The target is small ribosomal subunit protein bS20 from Bdellovibrionales.

Target sequence: MANHKSSVKRTRQTIKKQARNHVHKKEVGTFEKKLRAAISEKASDTALSLLKVFSKKINTAAQKGLFHQNKVARKVSRLAKQVNSLS

Starting nanobody, numbered sequentially along the chain: EVQLVESGGGLVRAGGSLRLSCAASLRTSDFEIIGFGWFRQDPGKEREFVAAIGWITGRTSYPDSVKGRFTISKDNARNAVYLQMNNLKPEDTAVYYCAVRLLDDRLIEFFLYWGQGTQVTVSS

Backbone model:
């Protein structure tokens, strides 16, 4: 009886965490799409502002374990190089 | 939430100079300034682009009608931009509007805010 209720509570907590993680990943993905669009359009100040926000959000997500930190660092570095080349 | 205060307009004779100022007051830290622009408008017409400056790069843009006569500059510490208008002509007479382009980092959306405008009159 008690173990059954505890199991249900843990399942609901896992579902709630997964929903929050999905929102965070979607947010990062949206910023990346807008950043890549700004790079393609050669909109330097737009791209620089988006890179600043993107870097903050993807690094926060990596600290939460949603992305591998080495892959995050490489992605941020490659995008920063592209943004800086627009000047 | 966002307020733009323009100043520096007035009456000047042809060949004269004016300096417009625009300061942005941001009520929250969730906005990133992308850039500022100056536009001008005669009554009943569309606003005409006059000058723009990128907030990070400082890159400027002007149409041919004002290039070489008008200079936009910025002061990042004051959230302010300036338009130096030299060799003014009667056709430069208009209401001049400041605009700021912002990124809302919560909504991932861009917004454009306008000032109330300042009158510039150039007499021959």
């Amino acid at each position: 009886m008690a173990n059954h209720k505890s199991s249900v509570k843990r399942t609901r907590q896992t579902i709630k965490k997964q929903a929050r993680n999905h929102v965070h990943k979607k947010e990062v993905g949206t910023f990346e799409k807008k950043l890549r669009a700004a790079i393609s359009e050669k909109a330097s100040d737009t791209a620089l502002s988006l890179l600043k926000v993107f870097s903050k959000k993807i690094n926060t997500a990596a600290q939460k374990g949603l992305f591998h930190q080495n892959k995050v660092a490489r992605k941020v570095s490659r995008l920063a190089k592209q943004v800086n080349s627009l000047s | 939430e966002v307020q733009l205060v323009e100043s520096g307009g007035g009456l000047v004779r042809a060949g004269g100079s004016l300096r417009l100022s625009c300061a942005a007051s941001l009520r929250t830290s969730d906005f990133e300034i992308i850039g500022f622009g100056w536009f001008r408008q005669d009554p009943g017409k569309e606003r005409e682009f006059v000058a723009a400056i990128g907030w990070i790069t400082g890159r400027t843009s002007y149409p041919d009608s004002v290039k070489g006569r008008f200079t936009i500059s910025k002061d990042n510490a004051r959230n302010a931009v300036y338009l130096q208008m030299n060799n003014l002509k009667p056709e430069d007479t208009a209401v001049y509007y400041c605009a700021v382009r912002l990124l809302d980092d919560r909504l991932i959306e861009f917004f454009l805010y306008w000032g109330q405008g300042t009158q510039v009159t150039v007499s021959s």

None of these nanobodies has been made or assayed, so every structure and every effect on binding is a prediction.

The first mutant changes Arg59 to Leu in CDR2 of the binder, and the calculation is indifferent to it. The starting nanobody settles into no reliable position on the target, and neither does the mutant, so there are no contacts to compare. The starting design remains the parent sequence, the best so far and the one on which the next mutant is built.

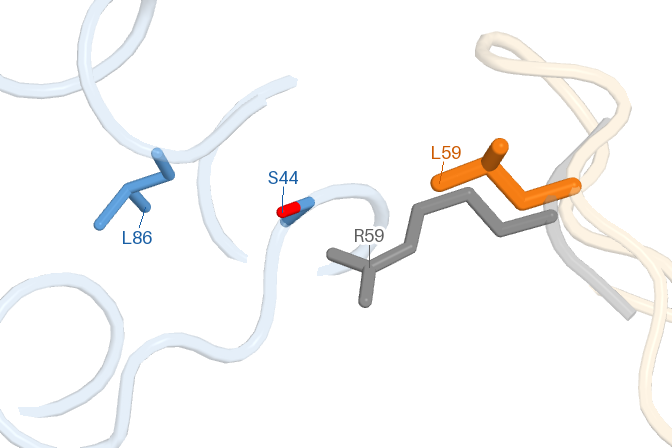
Arg59 to Leu near target Ser44 and Leu86, with the old side chain in gray, the new one in orange and the target's residues in blue. Only one of the repeated predictions is pictured each time, with dashes for its possible hydrogen bonds; only those that persist from model to model count as bonds in the text.

With Ile56 to Leu and Thr57 to Ser, made together in CDR2, the modelled interface improves. The nanobody now takes up a defined position, in which Leu56 rests against target Leu48 and Ser57 hydrogen bonds to target Asp45. Both pairings are chemically sensible: one aliphatic side chain covers another, and a hydroxyl meets a carboxylate. Both old residues are branched at the beta carbon, and removing that bulk near the backbone may help the loop fit, but we cannot say which mutation matters. Both enter the parent sequence.

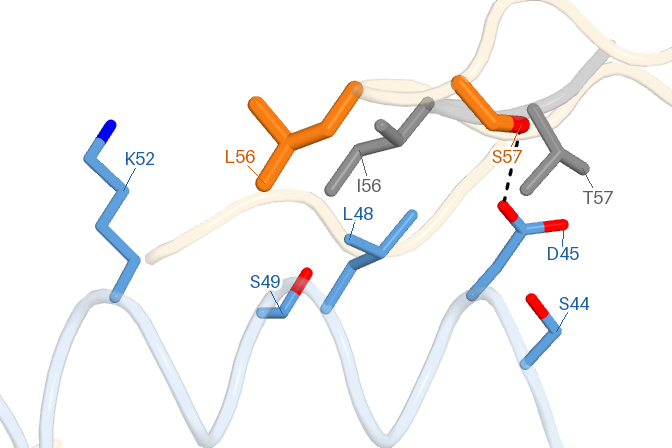
Ile56 to Leu and Thr57 to Ser, shown with target Asp45, Leu48 and their neighbors.

In CDR3, Leu103 to Phe is disfavored by the calculation. The leucine lies against a hydrophobic patch formed by target Phe31, Leu50 and Val53. The phenylalanine still reaches Phe31 and Leu50, but it gives up Val53 and meets Lys34 instead. A broad, rigid ring probably sits less comfortably here than an aliphatic side chain, and Leu103 stays.

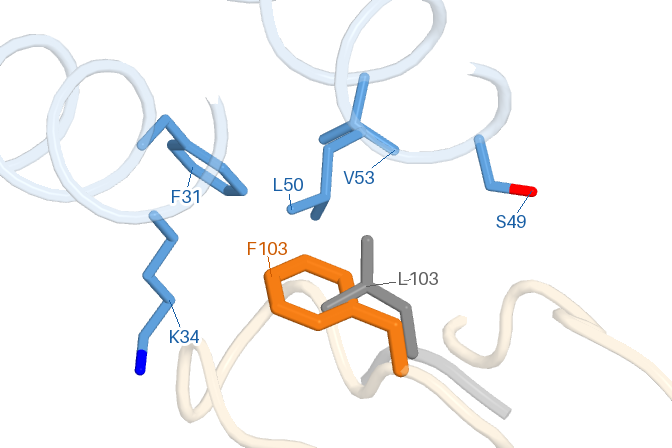
Leu103 to Phe among target Phe31, Lys34, Leu50 and Val53.

At the same position, Leu103 to Ile is favored. The isoleucine keeps target Phe31 and Leu50 and exchanges Val53 for Ser49. Around it, binder Glu32 picks up packing against target Ser49 and binder Asp105 against target Phe31, while binder Arg59 loses a hydrogen bond to target Ser44. Since leucine and isoleucine are the same size, the gain presumably comes from shape, which may let the neighboring residues settle more closely. Ile103 is carried forward.

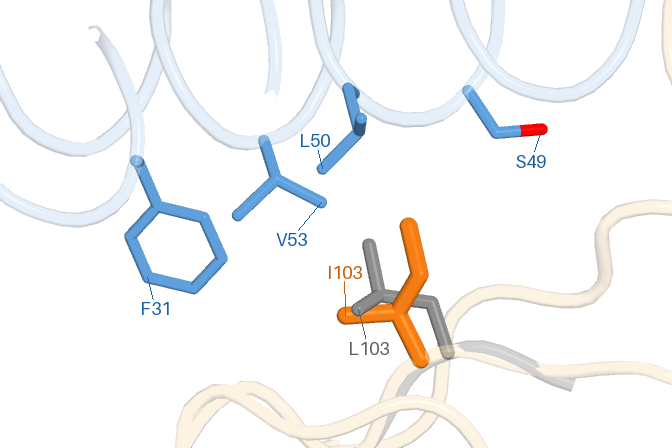
Leu103 to Ile beside target Phe31, Ser49, Leu50 and Val53.

When Glu32 in CDR1 is shortened to Asp, the modelled interface deteriorates. The glutamate forms a salt bridge with target Lys52 and also lies along Ser49, Lys52 and Val53. Aspartate keeps the salt bridge, but of that packing only Val53 survives, and binder Asp105 slips off target Phe31. Charge alone is evidently not enough, and the extra methylene seems to let the side chain lie on the helix while reaching the lysine. The parent sequence keeps Glu32.

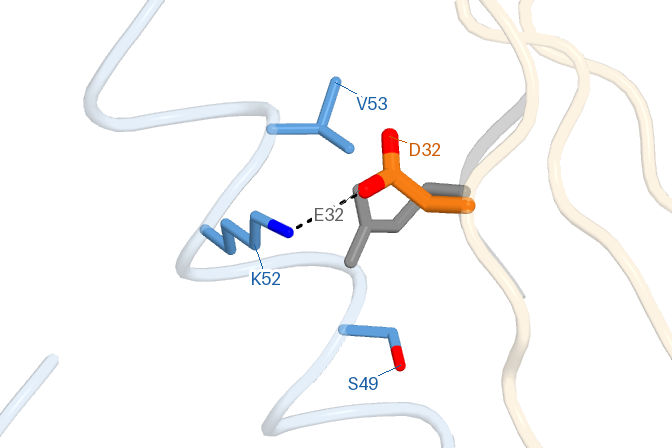
Glu32 to Asp opposite target Ser49, Lys52 and Val53.

Back in CDR2, Leu56 to Trp is disfavored. Where the leucine touches only target Leu48, the tryptophan spreads over Asp45, Leu48 and Lys52, hydrogen bonds to Ser49 and makes a backbone hydrogen bond to Asp45. Binder Trp55 and Ser57 gain backbone hydrogen bonds to Asp45 too. The apparent cost is in CDR3, where binder Asp105 leaves target Phe31 and Lys57 for Val53. The large ring may shift the whole nanobody, but the contacts do not really explain the result, and a busier interface need not be a better one. Leu56 is retained.

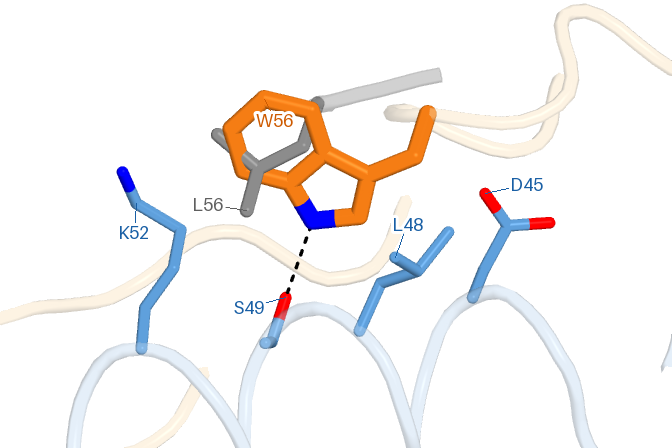
Leu56 to Trp against target Asp45, Leu48, Ser49 and Lys52.

The mutation Asp105 to Leu, in CDR3, improves the modelled interface. The aspartate packs against target Phe31 and Lys57, without a salt bridge to the lysine, whereas the leucine contacts Phe31 and Val53. The likely benefit is that a carboxylate, which is costly to strip of water, gives way to a hydrocarbon on a hydrophobic surface. Elsewhere, binder Arg59 comes to rest on the target's C-terminal Ser87, and binder Glu32 loses touch with target Ser49. Leu105 joins the parent sequence.

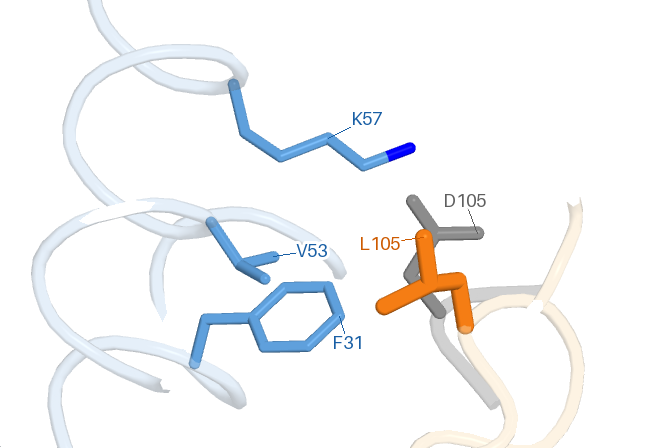
Asp105 to Leu with target Phe31, Val53 and Lys57.

Combining Glu32 to Leu in CDR1 with Ile103 to Phe in CDR3 makes the modelled interface deteriorate sharply. The mutant no longer has a dependable binding position. In the parent, Glu32 packs against target Lys52 and Val53 and pairs with the lysine's charge, while Ile103 sits on target Leu50. Leucine cannot make that salt bridge, and phenylalanine at 103 has already fared poorly alone, so either or both could be responsible. Neither is kept.

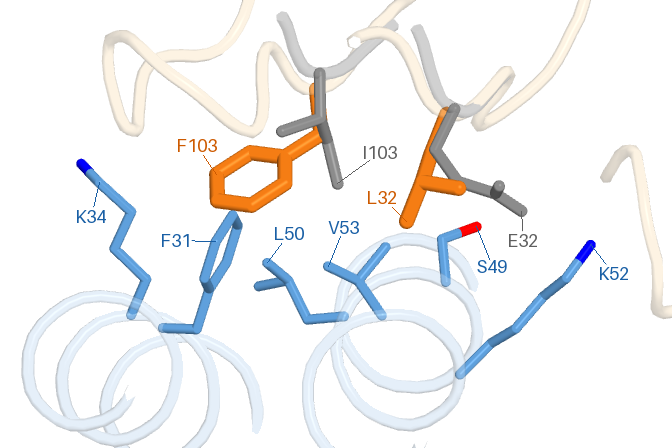
Glu32 to Leu and Ile103 to Phe, overlaid on the parent's pose, with target Phe31, Leu50, Lys52 and Val53.

Further along CDR3, Phe110 to Leu is favored by the calculation. The phenylalanine packs against target Thr46 and Leu50, while the smaller leucine only grazes Lys34 and Thr46. Meanwhile the adjacent binder residue, Glu109, forms a salt bridge with target Lys34. Removing the ring may give the loop room to settle, which would explain a gain despite less direct contact. The parent sequence takes Leu110.

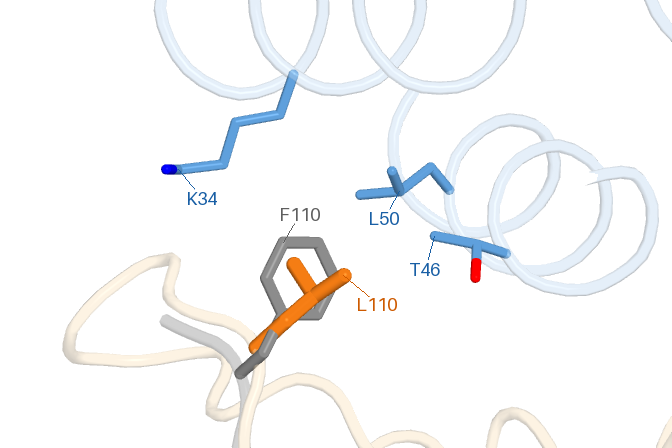
Phe110 to Leu near target Lys34, Thr46 and Leu50.

Ile34 to Leu, in CDR1, is strongly disfavored. The isoleucine packs against target Asp45 and Thr46, and with leucine in its place the nanobody cannot be placed on the target with any certainty. The two side chains differ only in where they branch, so I suspect that this site needs the branch close to the backbone, either to fit the target or to hold the loop's shape. Ile34 stays.

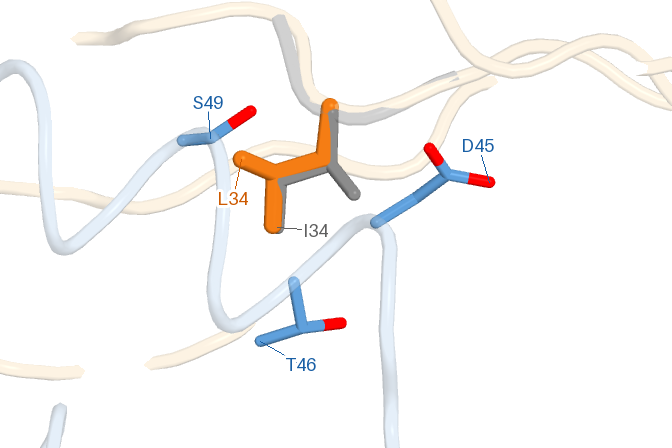
Ile34 to Leu, overlaid on the parent's pose, next to target Asp45, Thr46 and Ser49.

The next mutant pairs Leu110 to Ile with Phe111 to Lys in CDR3, and the modelled interface improves. Ile110 brushes target Thr46 and Leu50 as lightly as the leucine brushed Lys34 and Thr46, and position 111 makes no persistent contact as either residue. The salt bridge from binder Glu109 to target Lys34 actually disappears, so it is dispensable here. These contacts do not account for the gain, which may reflect the loop's own conformation and cannot be assigned to either mutation. Both are carried forward.

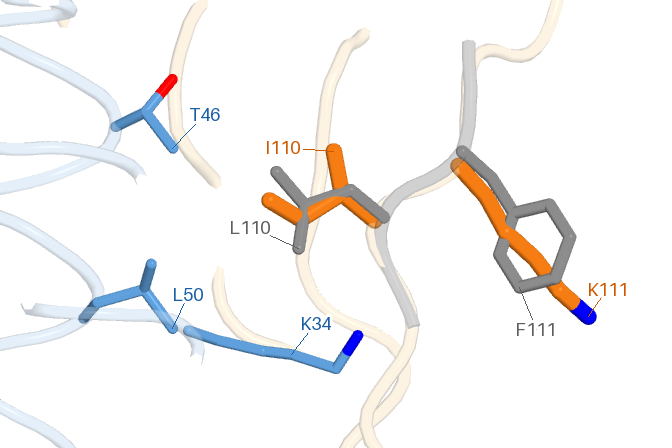
Leu110 to Ile and Phe111 to Lys, shown with target Lys34, Thr46 and Leu50.

Reverting Leu56 to Ile in CDR2 leaves the modelled interface about as good as before. The leucine by now contacts target Leu48 and Lys52, and isoleucine keeps both while adding Ser49. Either medium aliphatic side chain seems to serve. This hints that Ser57 mattered in the earlier double mutant, although the background has changed since then. The parent sequence keeps Leu56.

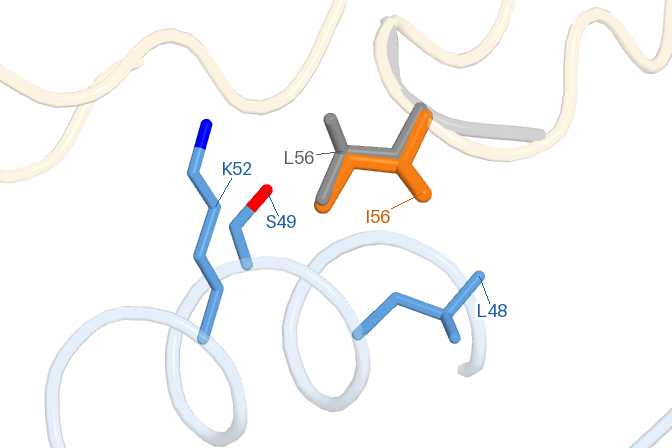
Leu56 to Ile alongside target Leu48, Ser49 and Lys52.

With Glu32 to Gly in CDR1 and Ile108 to Phe in CDR3, the modelled interface deteriorates badly. Glycine loses both the salt bridge to target Lys52 and the packing on Lys52 and Val53. Ile108 lies across target Glu27, Thr30, Phe31 and Lys34, with a backbone hydrogen bond to Lys34, and phenylalanine preserves all of this except the packing on that lysine. Binder Arg59 gains a hydrogen bond to target Ser44 and a salt bridge to Asp45, which fail to compensate. The missing glutamate is the likelier cause, although this pair cannot prove it, and both mutations are dropped.

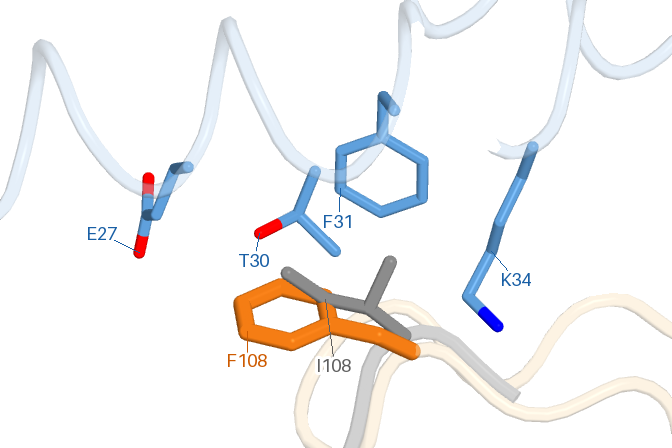
Ile108 to Phe over target Glu27, Thr30, Phe31 and Lys34.

On its own, Ile108 to Arg is neither favored nor disfavored. Like phenylalanine, arginine holds on to target Glu27, Thr30 and Phe31 and to the backbone hydrogen bond, but stops packing on Lys34. Binder Leu105 also loses target Phe31. Arginine's long aliphatic stem can probably stand in for isoleucine, and the tolerance further implicates Gly32 in the previous mutant. Ile108 remains in the parent sequence.

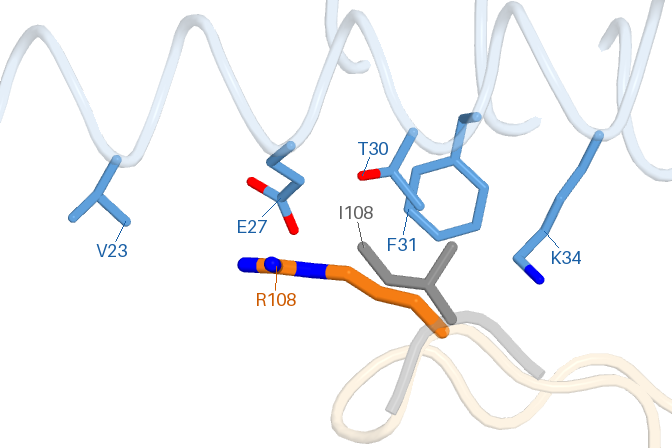
Ile108 to Arg with target Glu27, Thr30, Phe31 and Lys34.

In CDR1, Ile33 to Leu together with Ile34 to Val makes no appreciable difference to the calculation. Position 33 hydrogen bonds to target Ser49 through its backbone, which leucine does equally well. Val34 keeps the packing on target Asp45 and Thr46, and binder Ile110 settles more firmly on Thr46. Valine shares isoleucine's beta branch and leucine does not, which supports the idea that branching matters at 34. The parent sequence is unchanged.

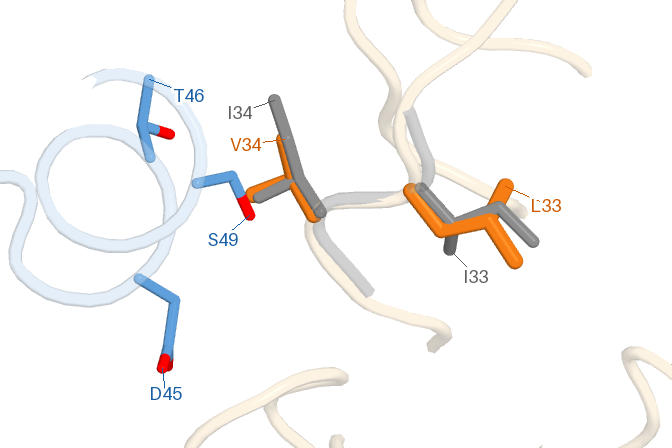
Ile33 to Leu and Ile34 to Val facing target Asp45, Thr46 and Ser49.

Enlarging Leu105 to Phe in CDR3 is heavily disfavored. The leucine spans target Phe31 and Val53, whereas the ring touches only Val53. Binder Arg59 again finds target Ser44 and Asp45, to no avail. Because the Arg108 mutant loses the same Phe31 contact harmlessly, that loss is probably not the whole story, and the ring may simply be too bulky for the site. Leu105 is kept.

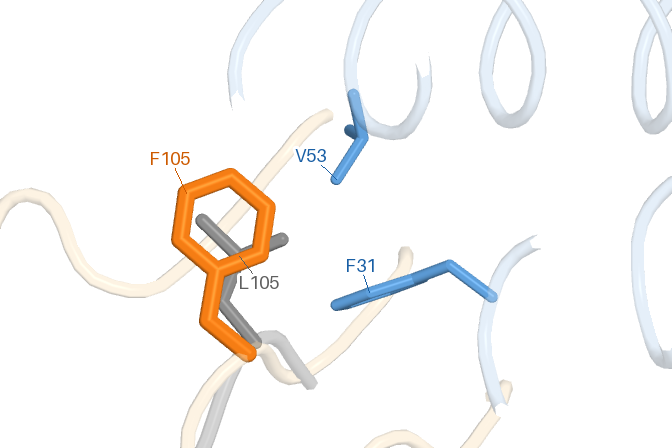
Leu105 to Phe by target Phe31 and Val53.

The best design overall is therefore the parent sequence carrying Leu56, Ser57, Ile103, Leu105, Ile110 and Lys111. The calculation favors it far above the starting nanobody and places it on the target with confidence.

Final sequence: EVQLVESGGGLVRAGGSLRLSCAASLRTSDFEIIGFGWFRQDPGKEREFVAAIGWLSGRTSYPDSVKGRFTISKDNARNAVYLQMNNLKPEDTAVYYCAVRLIDLRLIEIKLYWGQGTQVTVSS

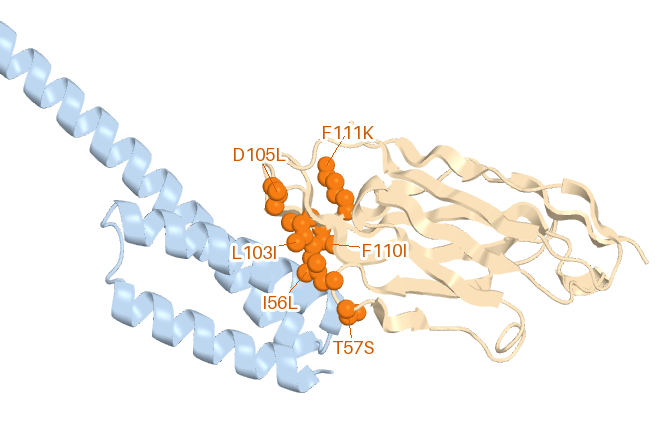
The whole final complex, with the target in pale blue, the binder in pale orange and the side chains that differ from the start as orange spheres.

On this largely helical surface, the predictions favor medium aliphatic side chains supported by well-placed polar contacts. In CDR3 they favor Ile103 against target Ser49 and Leu50, and Leu105 across target Phe31 and Val53. Binder position 108 covers target Glu27 to Lys34 and accepts isoleucine or arginine, while a smaller aliphatic residue is preferred to phenylalanine at 110. In CDR1 they favor Glu32, long enough both to pack and to pair with target Lys52, a backbone hydrogen bond from position 33 to target Ser49, and a beta-branched residue at 34 against target Asp45 and Thr46. In CDR2 they favor leucine or isoleucine at 56 on target Leu48, with Ser57 bonding to target Asp45. The things to avoid are aromatic rings at binder positions 56, 103 and 105, an acid at 105, leucine at 34, and shortening or, most likely, removing the acidic side chain at 32.